User: The target is a CULT domain-containing protein from Desulfobulbaceae: MRGEPAGRRDETVLSDDREEEREGENPGIFCRTCAHRISSDNDRIAVNGSHTHTFFNPAGLVFELGCFRRAPGCLVSSEASNQFTWFAGYSWRPAFCARCAGHLGWRFEKVDHAFFSLILANLKNG

The starting antibody Fv, numbered sequentially along each chain, is: VH: EVQLVESGGGLVQPGGSLRLSCAASGYTFSNYAIHWVRQAPGKGLEWIGGINPEYGVAIFSPKFKGRFTISADTSKNTAYLQMNSLRAEDTAVYYCARQEGDDILLYWGQGTLVTVSS VL: DIQMTQSPSSLSASVGDRVTITCRASSSSEYTTVHWYQQKPGKAPKLLIYSYDNLQSGVPSRFSGSRSGTDFTLTISSLQPEDFATYYCQQLDSDDTERTFGQGTKVEIK

Structure prediction before any mutation:
Amino acid sequence: MRGEPAGRRDETVLSDDREEEREGENPGIFCRTCAHRISSDNDRIAVNGSHTHTFFNPAGLVFELGCFRRAPGCLVSSEASNQFTWFAGYSWRPAFCARCAGHLGWRFEKVDHAFFSLILANLKNG
Amino acid sequence: EVQLVESGGGLVQPGGSLRLSCAASGYTFSNYAIHWVRQAPGKGLEWIGGINPEYGVAIFSPKFKGRFTISADTSKNTAYLQMNSLRAEDTAVYYCARQEGDDILLYWGQGTLVTVSS
Amino acid sequence: DIQMTQSPSSLSASVGDRVTITCRASSSSEYTTVHWYQQKPGKAPKLLIYSYDNLQSGVPSRFSGSRSGTDFTLTISSLQPEDFATYYCQQLDSDDTERTFGQGTKVEIK
């Protein structure tokens, strides 16, 4: 708990090095299984100082995660849990591709902030 | 080998209900989404919806939302299509199919016929 | 809402003929693609081509797919007796959660 950043700044925008000349000015981030648009490159954020995080679940599965401020292509479970949370102070809900129902990660939430932590192996760039 | 077998089709009266089963074998059931697709006699293919069996999360074409539900039982390696308030226009062969990468439907069952008639 | 026009609805051809079938997407999104399926009477659909031009494993090389703008084409370069079937396209768009099939093209023996 005491390792959290001070105040309410839980994220950092990571898209400031993008050029207007890039193919697709806001490249999509897509479901690897069905190619549904999940998020965008401009939605990448850093949480606790990093965009990427490696975590283990209670079953010992390893997840390489990327953090996003929003993921409009996801359906989010209606039930939240705070058990075994990887981000101190946040509860979480599983997040799924809205098109194929594939598990893509989790939405992490607290009173006045939320973000998505998505399994990078289940995504692809456009 | 991957196999999908639909069952539960038959004759039902309008307004009735029917539950179809899609029994899967030859792979780890919870790792792949199962979709339902139907085909009215002499007509084309129509996607109904699908399910993530690991989490029980279902998705639907808006046309079928509210009348049809999809569920799965991972202990039986079986997906289900529950159809309610059936109409004559629901007469069709109902297929289940396993979703692959690129949203491909590669493995299909042989279908089960549902006839809605008085 | 999403409309996909498949043409022709049927055609008659002889063994050895070149056959083309077109599927026009209702949207010009750059993220639109098409899968092609073959279906014979009383059988489930069989995948032929995915992502408009990728030949599925085990499908004969006489089948090919192509794209020009919103028009997607399935070609059979030299029709064989086993190719008399109904062909369906399935439109996929990255911004759409629906899966829409074309109305089908029945290829019949002349």
């Amino acid at each position: 708990m005491r390792g959290e950043p001070a105040g309410r700044r839980d994220e950092t925008v990571l898209s400031d090095d993008r050029e207007e000349e890039r193919e697709g000015e806001n490249p999509g981030i897509f479901c690897r299984t069905c190619a549904h648009r999940i998020s965008s490159d401009n939605d990448r954020i850093a949480v606790n100082g990093s965009h990427t995080h490696t975590f283990f679940n209670p079953a010992g599965l390893v997840f390489e995660l990327g953090c996003f401020r929003r993921a409009p292509g996801c359906l989010v479970s209606s039930e939240a849990s705070n058990q075994f949370t990887w981000f101190a102070g946040y509860s979480w809900r599983p997040a799924f591709c809205a098109r194929c129902a594939g598990h893509l990660g989790w939405r992490f939430e607290k009173v006045d902030h939320a973000f998505f932590s998505l399994i990078l192996a289940n995504l692809k760039n456009g | 080998e991957v196999q999908l077998v639909e069952s539960g089709g038959g004759l039902v009266q309008p307004g009735g209900s029917l539950r179809l089963s899609c029994a899967a074998s030859g792979y780890t059931f919870s790792n792949y989404a199962i979709h339902w697709v139907r085909q009215a006699p002499g007509k084309g293919l129509e996607w109904i919806g699908g399910i993530n069996p690991e989490y029980g999360v279902a998705i639907f074409s808006p046309k079928f939302k509210g009348r049809f539900t999809i569920s799965a039982d991972t202990s039986k390696n079986t997906a289900y299509l529950q159809m309610n308030s059936l109409r004559a226009e629901d007469t069709a062969v109902y297929y289940c199919a396993r979703q692959e990468g690129d949203d491909i439907l590669l493995y299909w069952g042989q279908g089960t016929l549902v006839t809605v008639s008085s | 809402d999403i409309q996909m026009t498949q043409s022709p609805s049927s055609l008659s051809a002889s063994v050895g003929d070149r056959v083309t079938i077109t599927c026009r997407a209702s949207s010009s999104s750059e993220y639109t693609t098409v899968h092609w399926y073959q279906q014979k009477p009383g059988k489930a659909p069989k995948l032929l081509i995915y992502s408009y031009d990728n030949l599925q494993s085990g499908v004969p090389s006489r089948f090919s797919g192509s794209r020009s703008g919103t028009d997607f084409t399935l070609t059979i370069s030299s029709l064989q007796p086993e190719d008399f079937a109904t062909y369906y396209c399935q439109q996929l768009d990255s911004d759409d959660t629906e899966r829409t099939f074309g109305q089908g093209t029945k290829v019949e023996i002349k």

How does it sit?

Expert: Every structure here is modelled, and every verdict on binding is a prediction from that model, not a measurement. VH CDR-H2 covers target Phe96, Ala101 and His103. CDR-H3 hydrogen-bonds to the backbone of target Thr33 and forms salt bridges with target Arg99 and Lys124. VL CDR-L1 meets target Phe30 and Arg37, while CDR-L3 runs along target Ala35 to Arg37, Ala98 and Arg99. This design is our first template.

User: What happens with VH V57L, VH G101Y and VL D95Q together?

Expert: VH Val57 rests against target Phe96 and Ala101, VH Gly101 grazes target Thr33, and VL Asp95 pairs with target Arg37. The step is predicted to diminish binding sharply, and no reliable pose emerges. A lost salt bridge or crowding at the former glycine could be responsible, but the swaps cannot be separated.

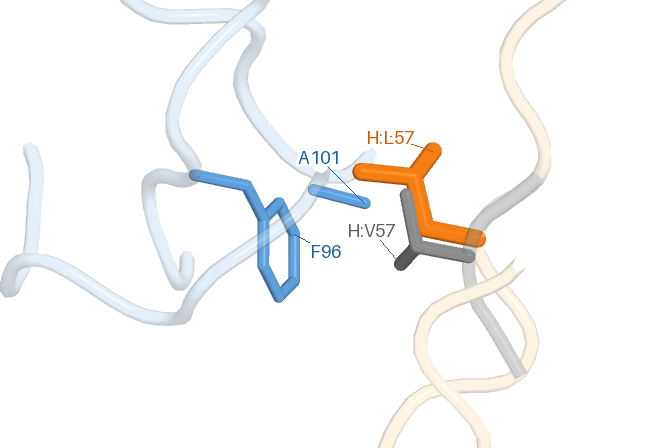
VH V57L beside target Phe96 and Ala101, with the old side chain gray, the new one orange and target residues blue. The close-ups each come from a single predicted structure, whose polar contacts are dashed; the text goes by what most predictions agree on, which may be fewer bonds.

User: What about VL T97Q?

Expert: VL Thr97 lies against target Ala98 and Arg99. Predicted affinity decreases steeply, and the model cannot place the antibody with confidence. Glutamine is longer and more flexible, and may fit poorly where a compact, branched residue sits.

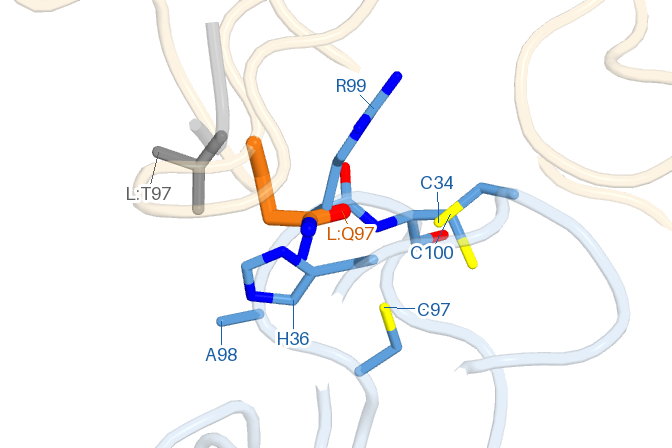
VL T97Q near target His36, Ala98 and Arg99.

User: And VH V57F?

Expert: It enlarges the valine touching target Phe96 and Ala101. The result is inferior by the score. The ring keeps both contacts and reaches target Leu75, but VL Tyr31 loses target Arg37, and VL Arg99 no longer rests against target Arg99. Those distant losses may outweigh the local gain.

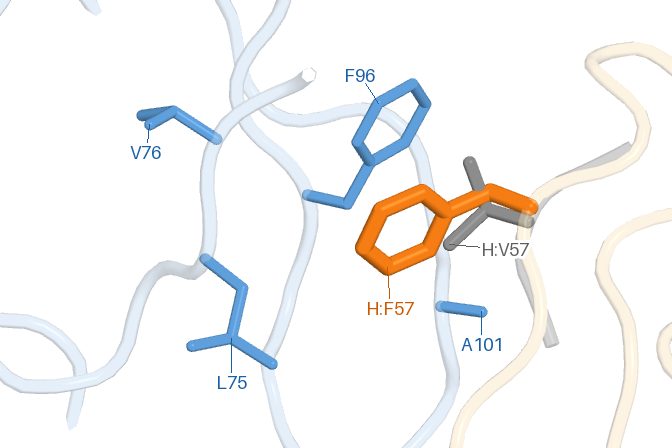
VH V57F with target Leu75, Phe96 and Ala101.

User: What does VH Q99L do?

Expert: VH Gln99, in CDR-H3, only brushes target Thr33, Cys34 and Cys100. The swap is predicted to stabilize the complex, so it enters the template. The pose shifts and leucine settles against target Cys100. A nonpolar side chain probably suits that cysteine better than an amide, which is costly to strip of water.

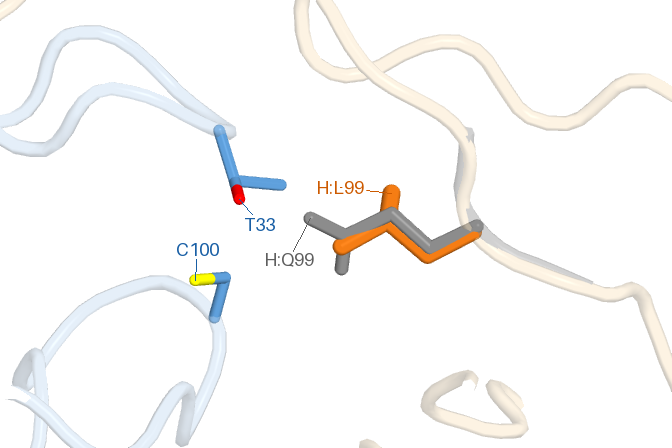
VH Q99L beside target Thr33 and Cys100.

User: Suppose that position takes VH L99N.

Expert: Asparagine replaces the leucine touching target Cys100. This design is much less likely to bind, by the model, and has no dependable pose. The sizes are similar, so polarity is the likely problem.

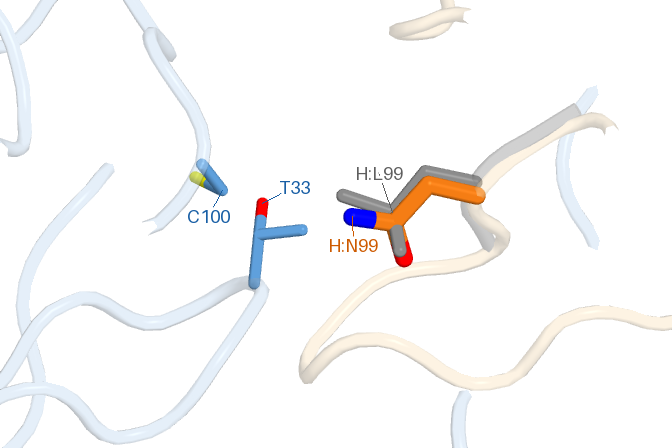
VH L99N near target Thr33 and Cys100.

User: How about VH D102E with VL S94G and E98Q?

Expert: VH Asp102 bonds backbone to backbone with target Thr33. VL Ser94 touches target Phe30 and hydrogen-bonds to Ala35, His36 and Arg37, while VL Glu98 has no lasting contact. Predicted affinity decreases greatly. The Thr33, His36 and Arg37 bonds survive, and VL Tyr31 gains target Gly126, but glycine loses Phe30 and Ala35. That loss, with a looser loop, is a plausible cause, though the other swaps may contribute.

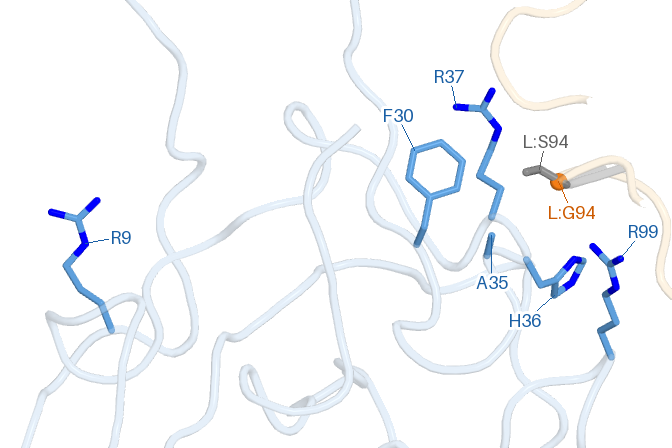
VL S94G among target Phe30, Ala35, His36 and Arg37.

User: What of VH Y55N, E100D and D103L?

Expert: VH Tyr55 touches target Pro94, Phe96 and His103, hydrogen-bonding to the last. VH Glu100 skims target Thr33. VH Asp103 bonds to that threonine's backbone, touches target Cys34 and pairs with target Arg99. The combination is predicted to destabilize the complex severely, leaving its arrangement uncertain. Removing both an aromatic ring and a salt bridge may be too much.

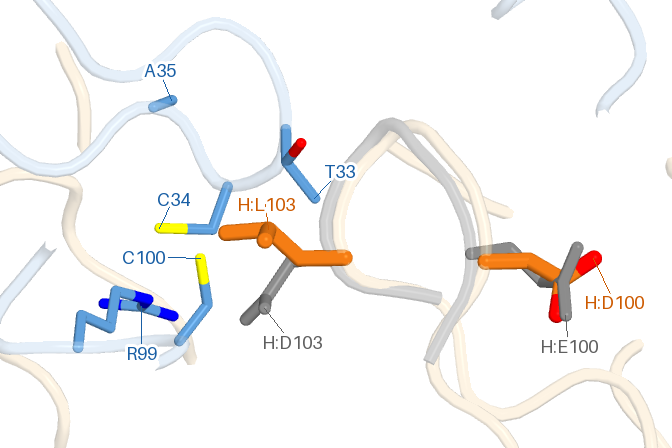
VH D103L and E100D near target Thr33, Cys34 and Arg99.

User: Does VL T32W change anything?

Expert: VL Thr32, in CDR-L1, has no consistent target contact. Predicted affinity is essentially unchanged, and the template keeps threonine. Tryptophan finds no partner either. VL Glu30 gains contacts with target Gly28, Phe30 and Arg37, while VL Asp93 and Ser94 lose hydrogen bonds to target Arg99 and Ala35, respectively. These changes may cancel.

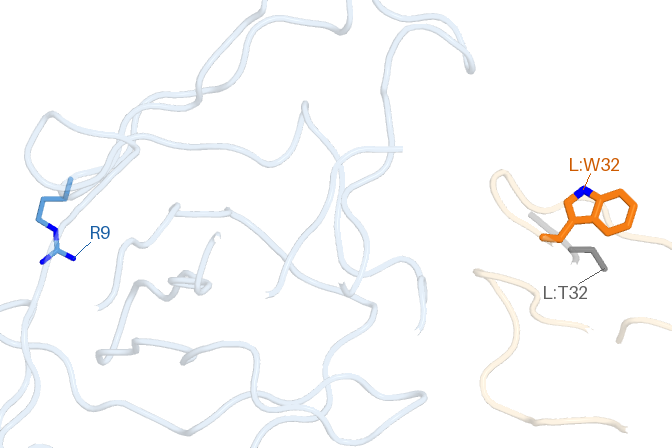
VL T32W with target Arg9.

User: And VL E98P?

Expert: VL Glu98 sits in CDR-L3 without steadily touching the target. The variant is far inferior by the score, with no trustworthy pose. Direct contacts do not explain this. Proline restricts the backbone and lacks an amide hydrogen, so it may distort a loop whose other residues grip the target.

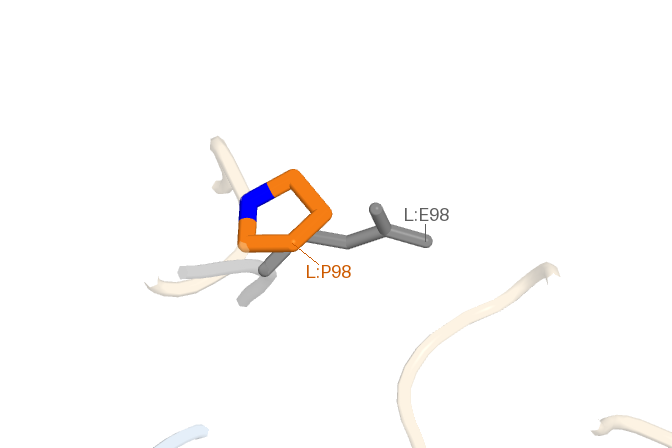
VL E98P, with no target residue close enough to draw.

User: What does VH V57F do on the present template?

Expert: With VH Leu99 in place, VH Val57 touches only target Phe96. Here the swap is predicted to boost binding, and it joins the template. The ring spans target Leu75 and Phe96, and VH Ile59 gains target Ala101. The shifted pose probably lets it cover this hydrophobic strand surface without the earlier VL losses.

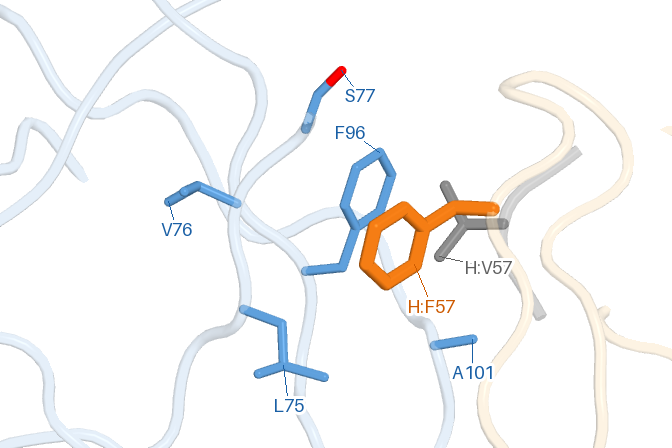
VH V57F beside target Leu75, Phe96 and Ala101.

User: What about VH L99E?

Expert: This puts an acid in place of the leucine against target Cys100. Predicted affinity decreases drastically, and the model finds no convincing pose. Burying a charge is probably costly here, consistent with glutamine and asparagine also trailing leucine.

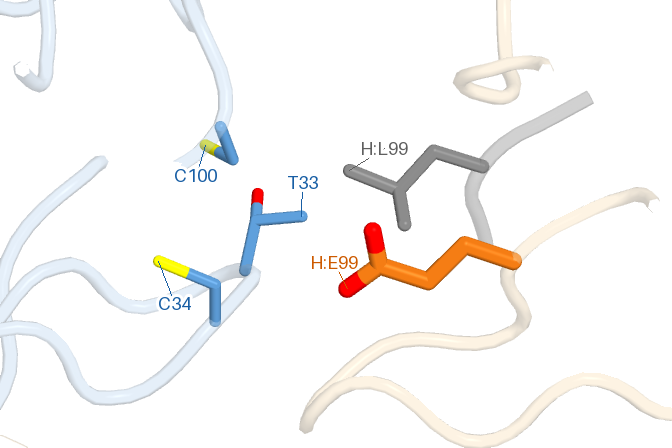
VH L99E near target Thr33, Cys34 and Cys100.

User: Take VH F57D with VL Y31H and T97A.

Expert: VH Phe57 covers target Leu75 and Phe96, VL Tyr31 meets target Phe30, and VL Thr97 contacts target Ala98 and Arg99. The step is predicted to diminish binding greatly, and the placement becomes unreliable. All three side chains shrink, and one brings charge to a hydrophobic patch, so the harm may be shared.

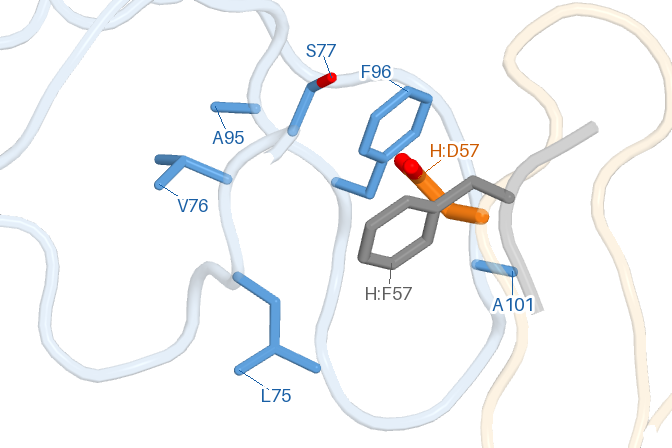
VH F57D near target Leu75 and Phe96.

User: How does VL T97Q fare on this template?

Expert: VL Thr97 still lies against target Ala98 and Arg99. By the model, the variant is again far less likely to bind. This time it has a pose, in which glutamine keeps Ala98 but loses Arg99, supporting the idea that threonine's compact shape matters.

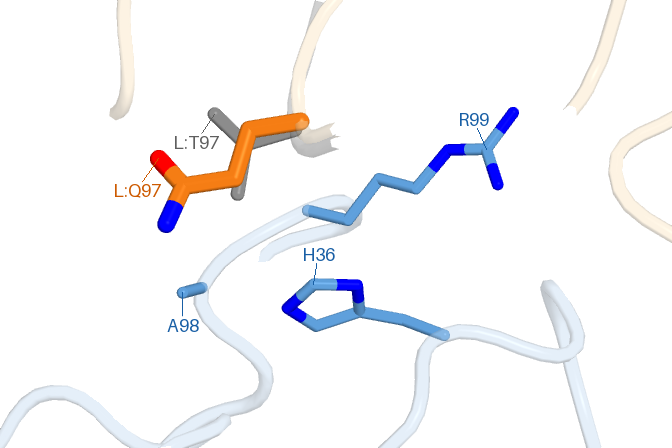
VL T97Q with target His36, Ala98 and Arg99.

User: And VH D102R with VL L92D and D93Y?

Expert: VH Asp102 makes its backbone bond to target Thr33, while VL Leu92 and Asp93 lightly touch target Arg99. These swaps are predicted to destabilize the complex strongly, and no pose is credible. Reversing a charge near target Arg99 and Lys124 could cause repulsion, but no swap is isolated.

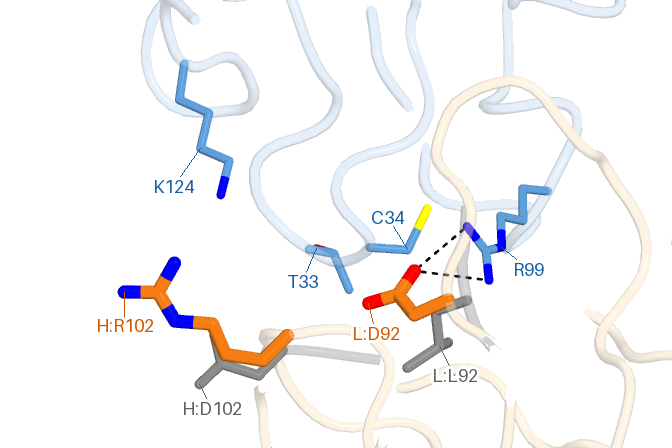
VH D102R and VL L92D near target Thr33, Arg99 and Lys124.

User: What about VH E100D with VL Y31W and L92A?

Expert: VH Glu100 grazes target Thr33, VL Tyr31 rests against target Phe30, and VL Leu92 brushes target Arg99. The trio is superior by the score and becomes the template. Each new residue keeps the same partner, so the contacts offer little explanation. Tryptophan may cover Phe30 more fully, but no single swap can take the credit.

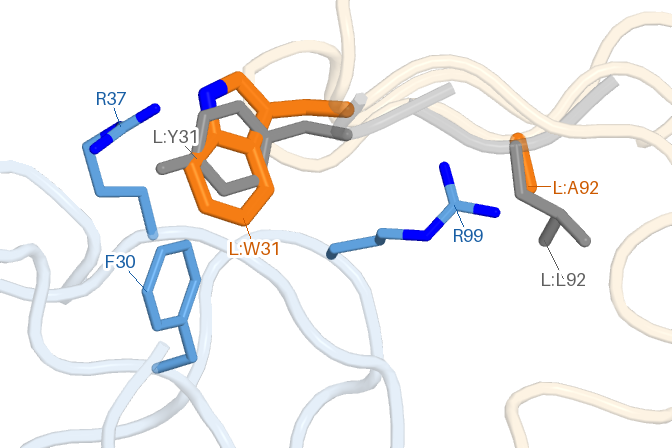
VL Y31W and L92A with target Phe30, Arg37 and Arg99.

User: Which design is best overall?

Expert: This latest template, carrying VH V57F, Q99L and E100D with VL Y31W and L92A. Its modelled interface is confident, and its predicted binding is far stronger than the starting design's.

Its sequence is: VH: EVQLVESGGGLVQPGGSLRLSCAASGYTFSNYAIHWVRQAPGKGLEWIGGINPEYGFAIFSPKFKGRFTISADTSKNTAYLQMNSLRAEDTAVYYCARLDGDDILLYWGQGTLVTVSS VL: DIQMTQSPSSLSASVGDRVTITCRASSSSEWTTVHWYQQKPGKAPKLLIYSYDNLQSGVPSRFSGSRSGTDFTLTISSLQPEDFATYYCQQADSDDTERTFGQGTKVEIK

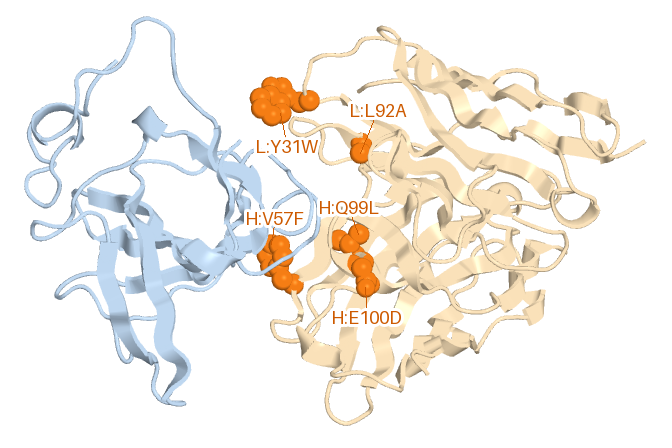
The final complex, with the target pale blue, the binder pale orange and side chains that differ from the start as orange spheres.

User: So what does this target want?

Expert: The predictions favor nonpolar cover over a network of hydrogen bonds. The clearest preferences are VH Leu99 against target Cys100, VH Phe57 across target Leu75 and Phe96 once that leucine is present, and compact VL Thr97 against target Ala98 and Arg99.

Other contacts persist in the favored designs, though none is tested alone. Aromatics at VH position 55 and VL position 31 meet target Phe96 and Phe30, respectively. VH Asp103 and VL Asp95 pair with target Arg99 and Arg37. VH Asn52, VH Asp102 and VL Ser94 bond to the target's loop backbone.

The predictions argue against polar or charged residues at VH position 99, glutamine at VL position 97, proline at VL position 98, and combinations that strip away those aromatics or salt bridges.